A nanobody against a beta-galactosidase domain

The target was the C-terminal domain of beta-galactosidase from Pediococcus pentosaceus.

Target sequence: MDKYSLRDSQIPFENTDAHLSVQVRQDERQKYYFITNYTDNKQIALFKDSYTEMLSGNSLNGSTTLEPYQVIVATKD

Starting nanobody, numbered sequentially along the chain: EVQLQESGGGLVQAGGSLRLSCAASGRTSSLYFYGWFRQAPGKEREFVAEIIWVIGSTYYADSVKGRFTISRDNAKNTVYLQMNSLKPEDTAVYYCAAKSPLSPEYNYWGQGTQVTVSS

This is the structural model for those sequences.
């Protein structure tokens, strides 16, 4: 399920007008949010809850900066 | 530039097995999603299986669950489809496909490999 199918309430960050693309997958254990900054500019995601970035292991709490064209894979704690 | 090359198709009797391979080359670092699709004569192309390269999660069409397994080999940059308990209705051209998280649809496609299951 990609961003075109997601309602604002399903998106893991509250600033849904940010220039961030979101695609979602779900397995038996959890949802995986693929969040991409598709612009040449830094974008900020204001996470609604506590998430973990799966590739780095870093916490995603509150304000998170995505560099140009950066992809993060978020899962809810 | 991304290139996908399928191999491993052929003729097999019902109940048999085949393993398809999809070798990916070129600028593949942004390709998080790899999938297998198939198209039988006179039918629309349909989803078969997907693997999310970066996390290893897999997804299957209901018609193949329990019989087909998608997997990957990082060292060879290759995705596999192990097809067991094959049925005549599995006869189709099988396509490997890939996409990045930015693309809403699969936009890189291989040329396809024919799988024919005889009764």
């Amino acid at each position: 399920m990609d961003k075109y199918s997601l309602r604002d309430s399903q998106i893991p960050f509250e600033n849904t007008d940010a220039h961030l693309s979101v695609q979602v997958r779900q397995d038996e254990r959890q949802k995986y949010y693929f969040i991409t900054n598709y612009t040449d500019n830094k974008q900020i995601a204001l996470f609604k809850d506590s998430y973990t970035e799966m590739l780095s292991g870093n916490s995603l709490n509150g304000s998170t900066t995505l560099e140009p064209y950066q992809v993060i894979v978020a899962t809810k704690d | 530039e991304v290139q996908l090359q399928e191999s491993g198709g052929g003729l097999v009797q019902a109940g048999g097995s085949l393993r398809l391979s999809c070798a990916a080359s070129g600028r593949t670092s942004s390709l998080y999603f790899y999938g297998w699709f198939r198209q039988a004569p006179g039918k629309e192309r349909e989803f078969v299986a997907e693997i999310i390269w970066v996390i290893g999660s897999t997804y299957y069409a209901d018609s193949v669950k329990g019989r087909f397994t998608i997997s990957r080999d990082n060292a060879k940059n290759t995705v596999y489809l192990q097809m067991n308990s094959l049925k005549p209705e599995d006869t189709a051209v099988y396509y490997c496909a890939a996409k990045s998280p930015l693309s809403p649809e699969y936009n890189y496609w291989g040329q396809g490999t024919q799988v024919t299951v005889s009764s």

Every structure and binding effect described here was computed, not measured.

Introducing Pro101Trp into the binder sharply lowered its predicted affinity. Pro101, in CDR3, had rested against target Val71 and made a backbone hydrogen bond to target Gln23. The mutant could not be placed reliably, perhaps because tryptophan is bulky and gives up proline's hold on the backbone. The starting design remained the parent.

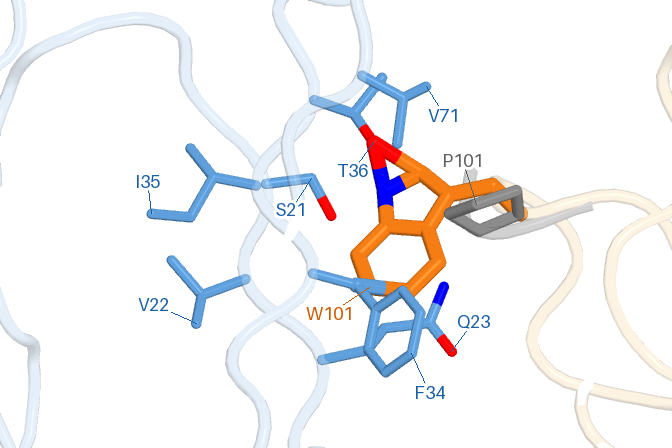
Pro101Trp near target Gln23, Phe34 and Val71, with the old side chain gray, the new one orange and target residues blue. Here and below, any dashes link polar atoms that lie close in one sampled model; the text counts only contacts that most of the models share.

The mutant combining Tyr32Met and Ser57Arg was predicted to bind far less tightly than the parent. The binder's Tyr32, in CDR1, had lain against target Phe34 and Val71, while Ser57, in CDR2, hydrogen-bonded to target Asp27. No dependable pose emerged, and either the lost ring or the long arginine could have been responsible.

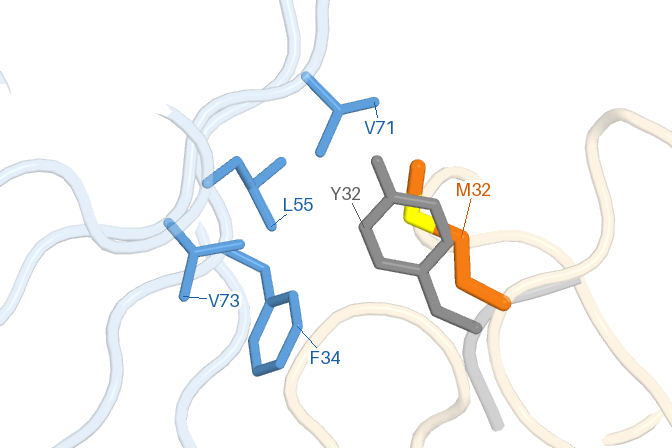
Tyr32Met near target Phe34, Leu55, Val71 and Val73.

For predicted binding, Phe33Trp was strongly detrimental. Phe33, in CDR1, had leaned on target Arg25 and Phe34. Tryptophan kept the aromatic character, yet this mutant's position was uncertain, so no contacts could explain the loss.

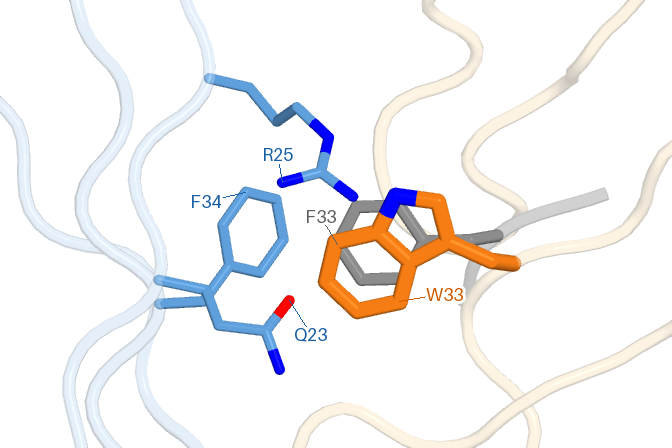
Phe33Trp beside target Gln23, Arg25 and Phe34.

Ser103Gly was evaluated next, and the prediction was unfavorable. This CDR3 position kept its backbone hydrogen bond to target Gln23, so the contacts offered no explanation. Glycine may simply have made the loop too flexible.

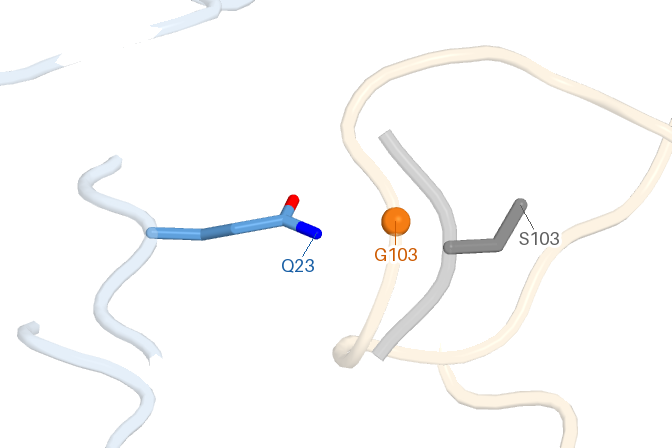
Ser103Gly beside target Gln23.

Introducing Lys99Pro greatly reduced the computed affinity. Lys99, in CDR3, had hydrogen-bonded to target Gln23, although its positive charge sat close to that of target Arg25. Proline removed the charge but could not supply that bond and may have distorted the loop. No trustworthy pose was found.

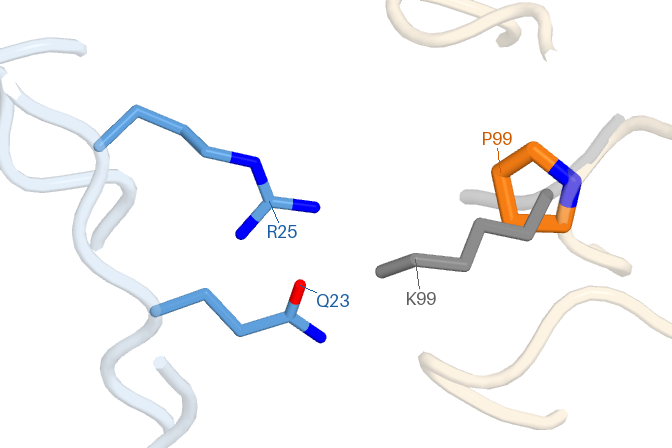
Lys99Pro laid onto the parent's pose, with target Gln23 and Arg25.

With Phe33Ala and Tyr59Arg together, the binder was expected to hold the target much more weakly. Both rings had touched target Arg25, with Phe33 also reaching target Phe34, and Tyr59, in CDR2, target Gln26. The mutant had no convincing placement. Losing a ring and adding a positive charge near Arg25 were both plausible causes.

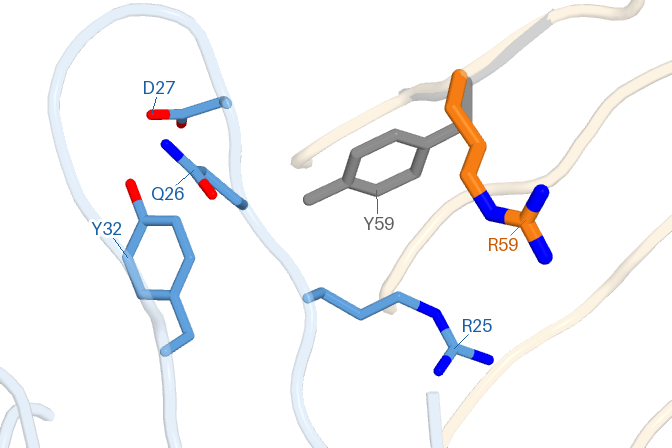
Tyr59Arg laid onto the parent's pose, with target Arg25, Gln26, Asp27 and Tyr32.

The pair Leu102Asn and Pro104Asn, both in CDR3, was detrimental to modelled binding. Leu102 had covered target Thr36 and Tyr38, but asparagine reached only Thr36. Asn104 hydrogen-bonded to target Gln23, which proline had only grazed. Elsewhere, binder Leu31 and Pro101 picked up target Val71 and Phe34 respectively, while binder Tyr32 lost both. The new bond apparently did not repay the lost packing.

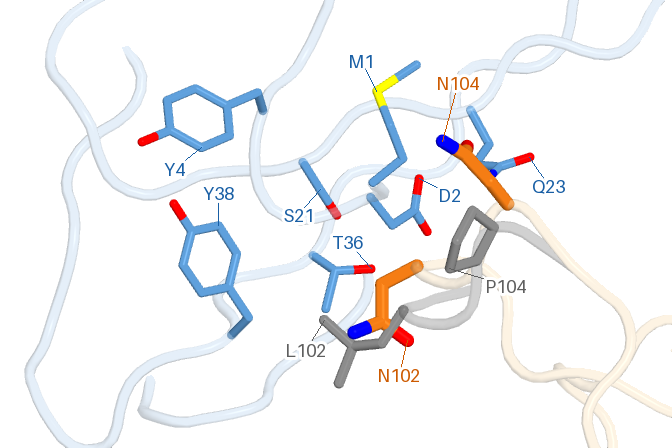
Leu102Asn and Pro104Asn near target Gln23, Thr36 and Tyr38.

When Tyr32Phe and Pro101Val were evaluated together, the computed verdict was very unfavorable. Both original residues had touched target Val71. The replacements were hydrophobic and of similar size, yet the pose became unreliable. The missing hydroxyl or the missing proline ring might have mattered, but the two were not separated.

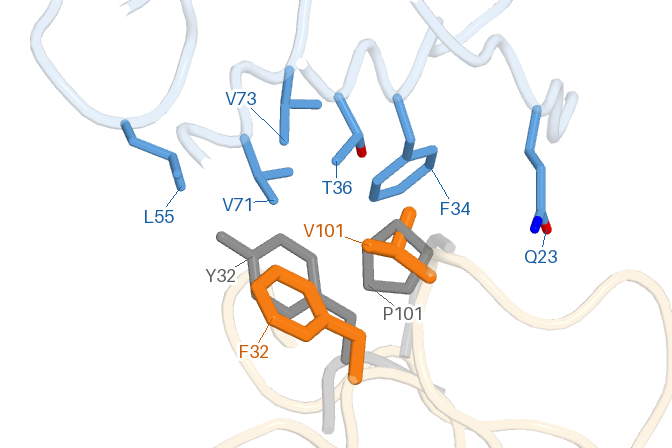
Tyr32Phe and Pro101Val near target Gln23, Phe34 and Val71.

Introducing Ile52Ala with Leu102Ile cut the predicted affinity steeply. Ile52, in CDR2, had sat against target Arg25 and Phe34, and Leu102 against target Thr36 and Tyr38. With no secure pose, I could only infer that alanine left a gap or that isoleucine's branching fitted poorly.

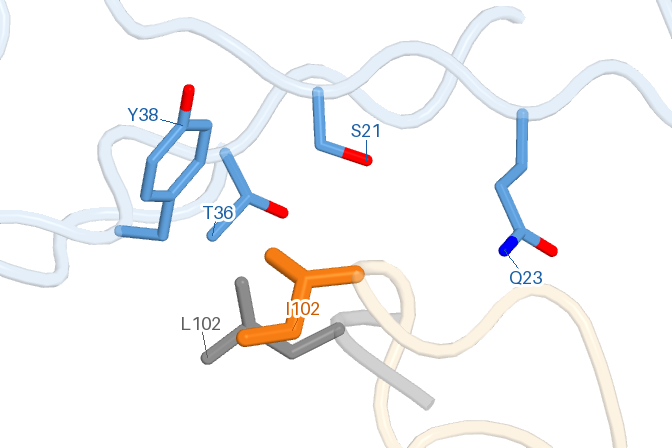
Leu102Ile near target Ser21, Gln23, Thr36 and Tyr38.

The Leu102Phe mutant was predicted to bind more tightly than the parent. Phenylalanine kept leucine's contacts with target Thr36 and Tyr38 and extended to Tyr69 and Val71. A broad ring probably covered this aromatic and hydrophobic patch more fully. This mutant became the parent.

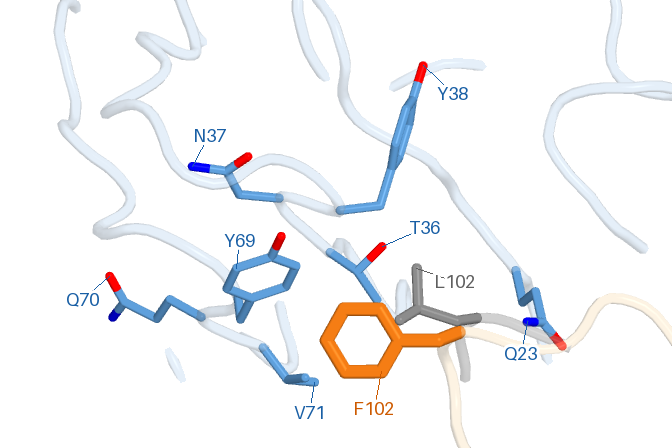
Leu102Phe among target Thr36, Tyr38, Tyr69 and Val71.

For expected binding, Phe33Trp combined with Ile55Val was detrimental. Trp33 added target Gln23 to its contacts with Arg25 and Phe34, and binder Ser57 gained hydrogen bonds to target Asp27 and Tyr32. Val55, in CDR2, still met target Tyr32 and Met54, as isoleucine had. These contacts did not account for the decline, though the shorter valine may have fitted less snugly. Neither substitution was kept.

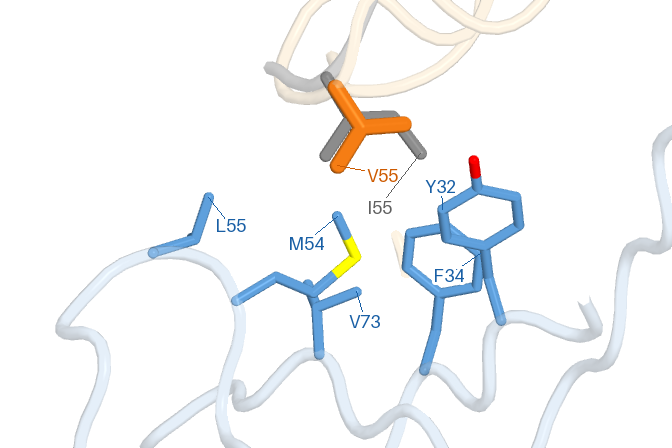
Ile55Val near target Tyr32, Met54 and Leu55.

The binder substitution Tyr32Gly was assessed alone, and the prediction was strongly unfavorable. It removed the whole side chain that had covered target Phe34 and Val71, and the pose could no longer be trusted. That suggested this tyrosine helped anchor the binder.

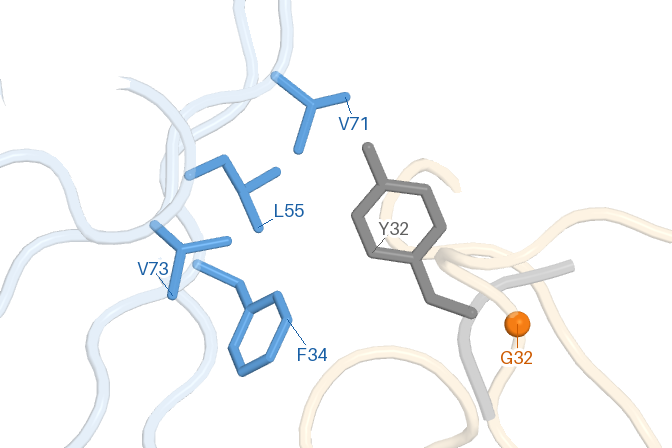
Tyr32Gly near target Phe34, Leu55, Val71 and Val73.

Introducing Tyr59Ile and Lys99Gln raised the predicted affinity. Ile59 retained target Arg25 and Gln26 and added Asp27. Gln99 kept the hydrogen bond to target Gln23 and formed another to Arg25, so a neutral partner replaced a likely repulsion. Binder Glu50 also settled against Arg25, while Ser57 bonded to target Asp27 and touched target Tyr32. Neither substitution could be credited alone, and both passed into the new parent.

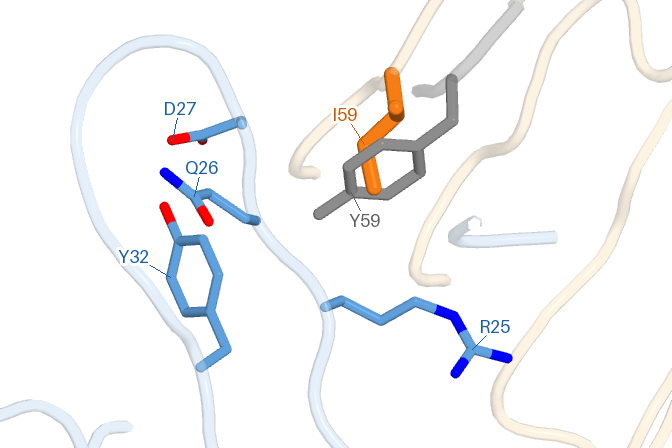
Tyr59Ile near target Arg25, Gln26, Asp27 and Tyr32.

The mutant carrying Leu31Ile and Phe33Trp bound more tightly than the parent in the prediction. Position 31, in CDR1, had no lasting target contact before or after. Trp33 again reached target Gln23 as well as Arg25 and Phe34, and binder Ser57 shifted its hydrogen bond from target Asp27 to target Tyr32. Since tryptophan had featured in two losing mutants, any benefit from it probably depended on its neighbors, perhaps Ile31 or Gln99. This mutant became the parent.

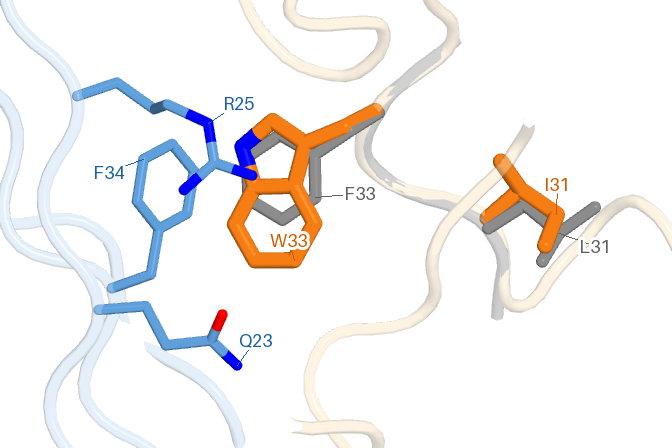
Leu31Ile and Phe33Trp, with target Gln23, Arg25 and Phe34.

For computed binding, Trp33Phe together with Gln99Ala was detrimental. Phe33 no longer reached target Gln23, and alanine gave up the hydrogen bonds to target Gln23 and Arg25. Binder Ser57 swung back to target Asp27, and Pro101 touched target Thr36. Alanine was uncharged too, so the loss hinted that neutrality at 99 was not enough, although the smaller ring at 33 may have shared the blame.

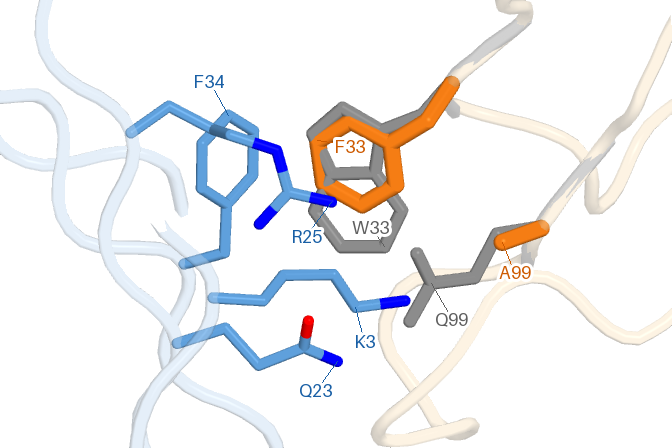
Trp33Phe and Gln99Ala near target Gln23, Arg25 and Phe34.

The binder substitutions Tyr32Ser and Ser57Tyr were evaluated together, and the modelled result was highly unfavorable. Ser32 bonded to target Gln23 instead of covering Phe34 and Val71, while Tyr57 left target Tyr32 for Phe34 and Met54. The whole binder shifted, parting its Trp33 from target Gln23, Ile52 from target Arg25, and Ile55 from target Tyr32. Moving the ring apparently unseated the interface, and the parent stayed.

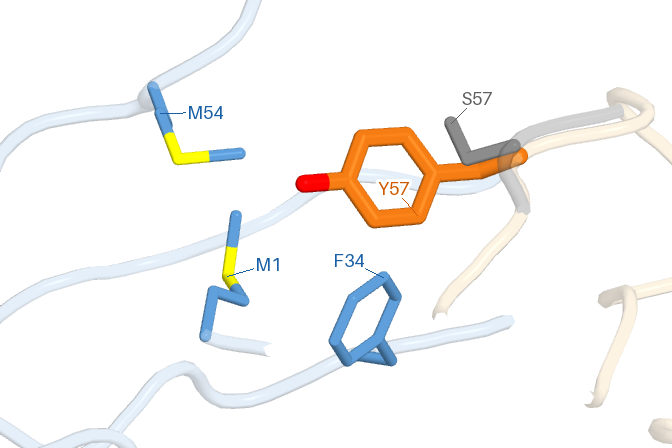
Ser57Tyr near target Phe34 and Met54, with the old binder laid onto the new pose.

The best design therefore carried Leu31Ile, Phe33Trp, Tyr59Ile, Lys99Gln and Leu102Phe. It had a confidently modelled interface and was predicted to bind far better than the starting nanobody.

Final sequence: EVQLQESGGGLVQAGGSLRLSCAASGRTSSIYWYGWFRQAPGKEREFVAEIIWVIGSTIYADSVKGRFTISRDNAKNTVYLQMNSLKPEDTAVYYCAAQSPFSPEYNYWGQGTQVTVSS

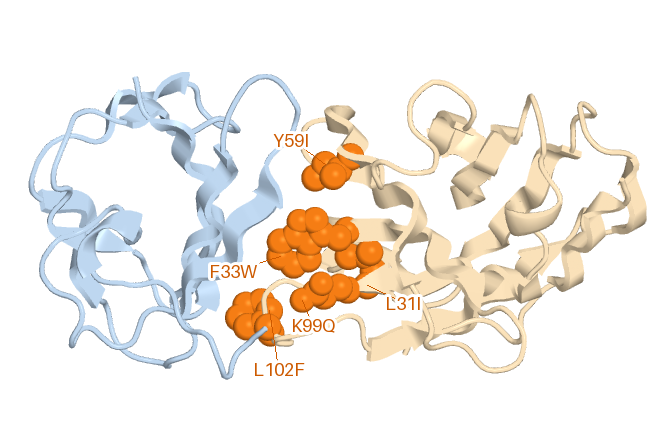
The final complex, with the target pale blue, the binder pale orange and the substituted side chains as orange spheres.

What did this target want? The predictions favored hydrophobic cover across its strands: binder Tyr32 over target Phe34 and Val71, Pro101 beside Val71, and a phenylalanine at 102 spanning Thr36, Tyr38, Tyr69 and Val71. Position 33 called for an aromatic ring, with tryptophan favored only in the later setting. The binder's Ile52, Val54 and Ile55 extended this cover from target Phe34 to target Tyr32, Met54 and Leu55.

Around target Gln23 and Arg25, the predictions favored a neutral hydrogen-bonding glutamine at binder position 99, accompanied by Ile59. The best design also kept Glu50's salt bridge to Arg25, backbone bonds from positions 101 and 103 to Gln23, and a small polar serine at 57.

They argued against replacing binder Tyr32 or Pro101, and against proline at 99 or glycine at 103. More tentatively, since these substitutions came in pairs, they disfavored shrinking the binder's residues at 33, 52 or 55, putting bulky residues at 57 or a polar one at 102, and placing positive charge near target Arg25.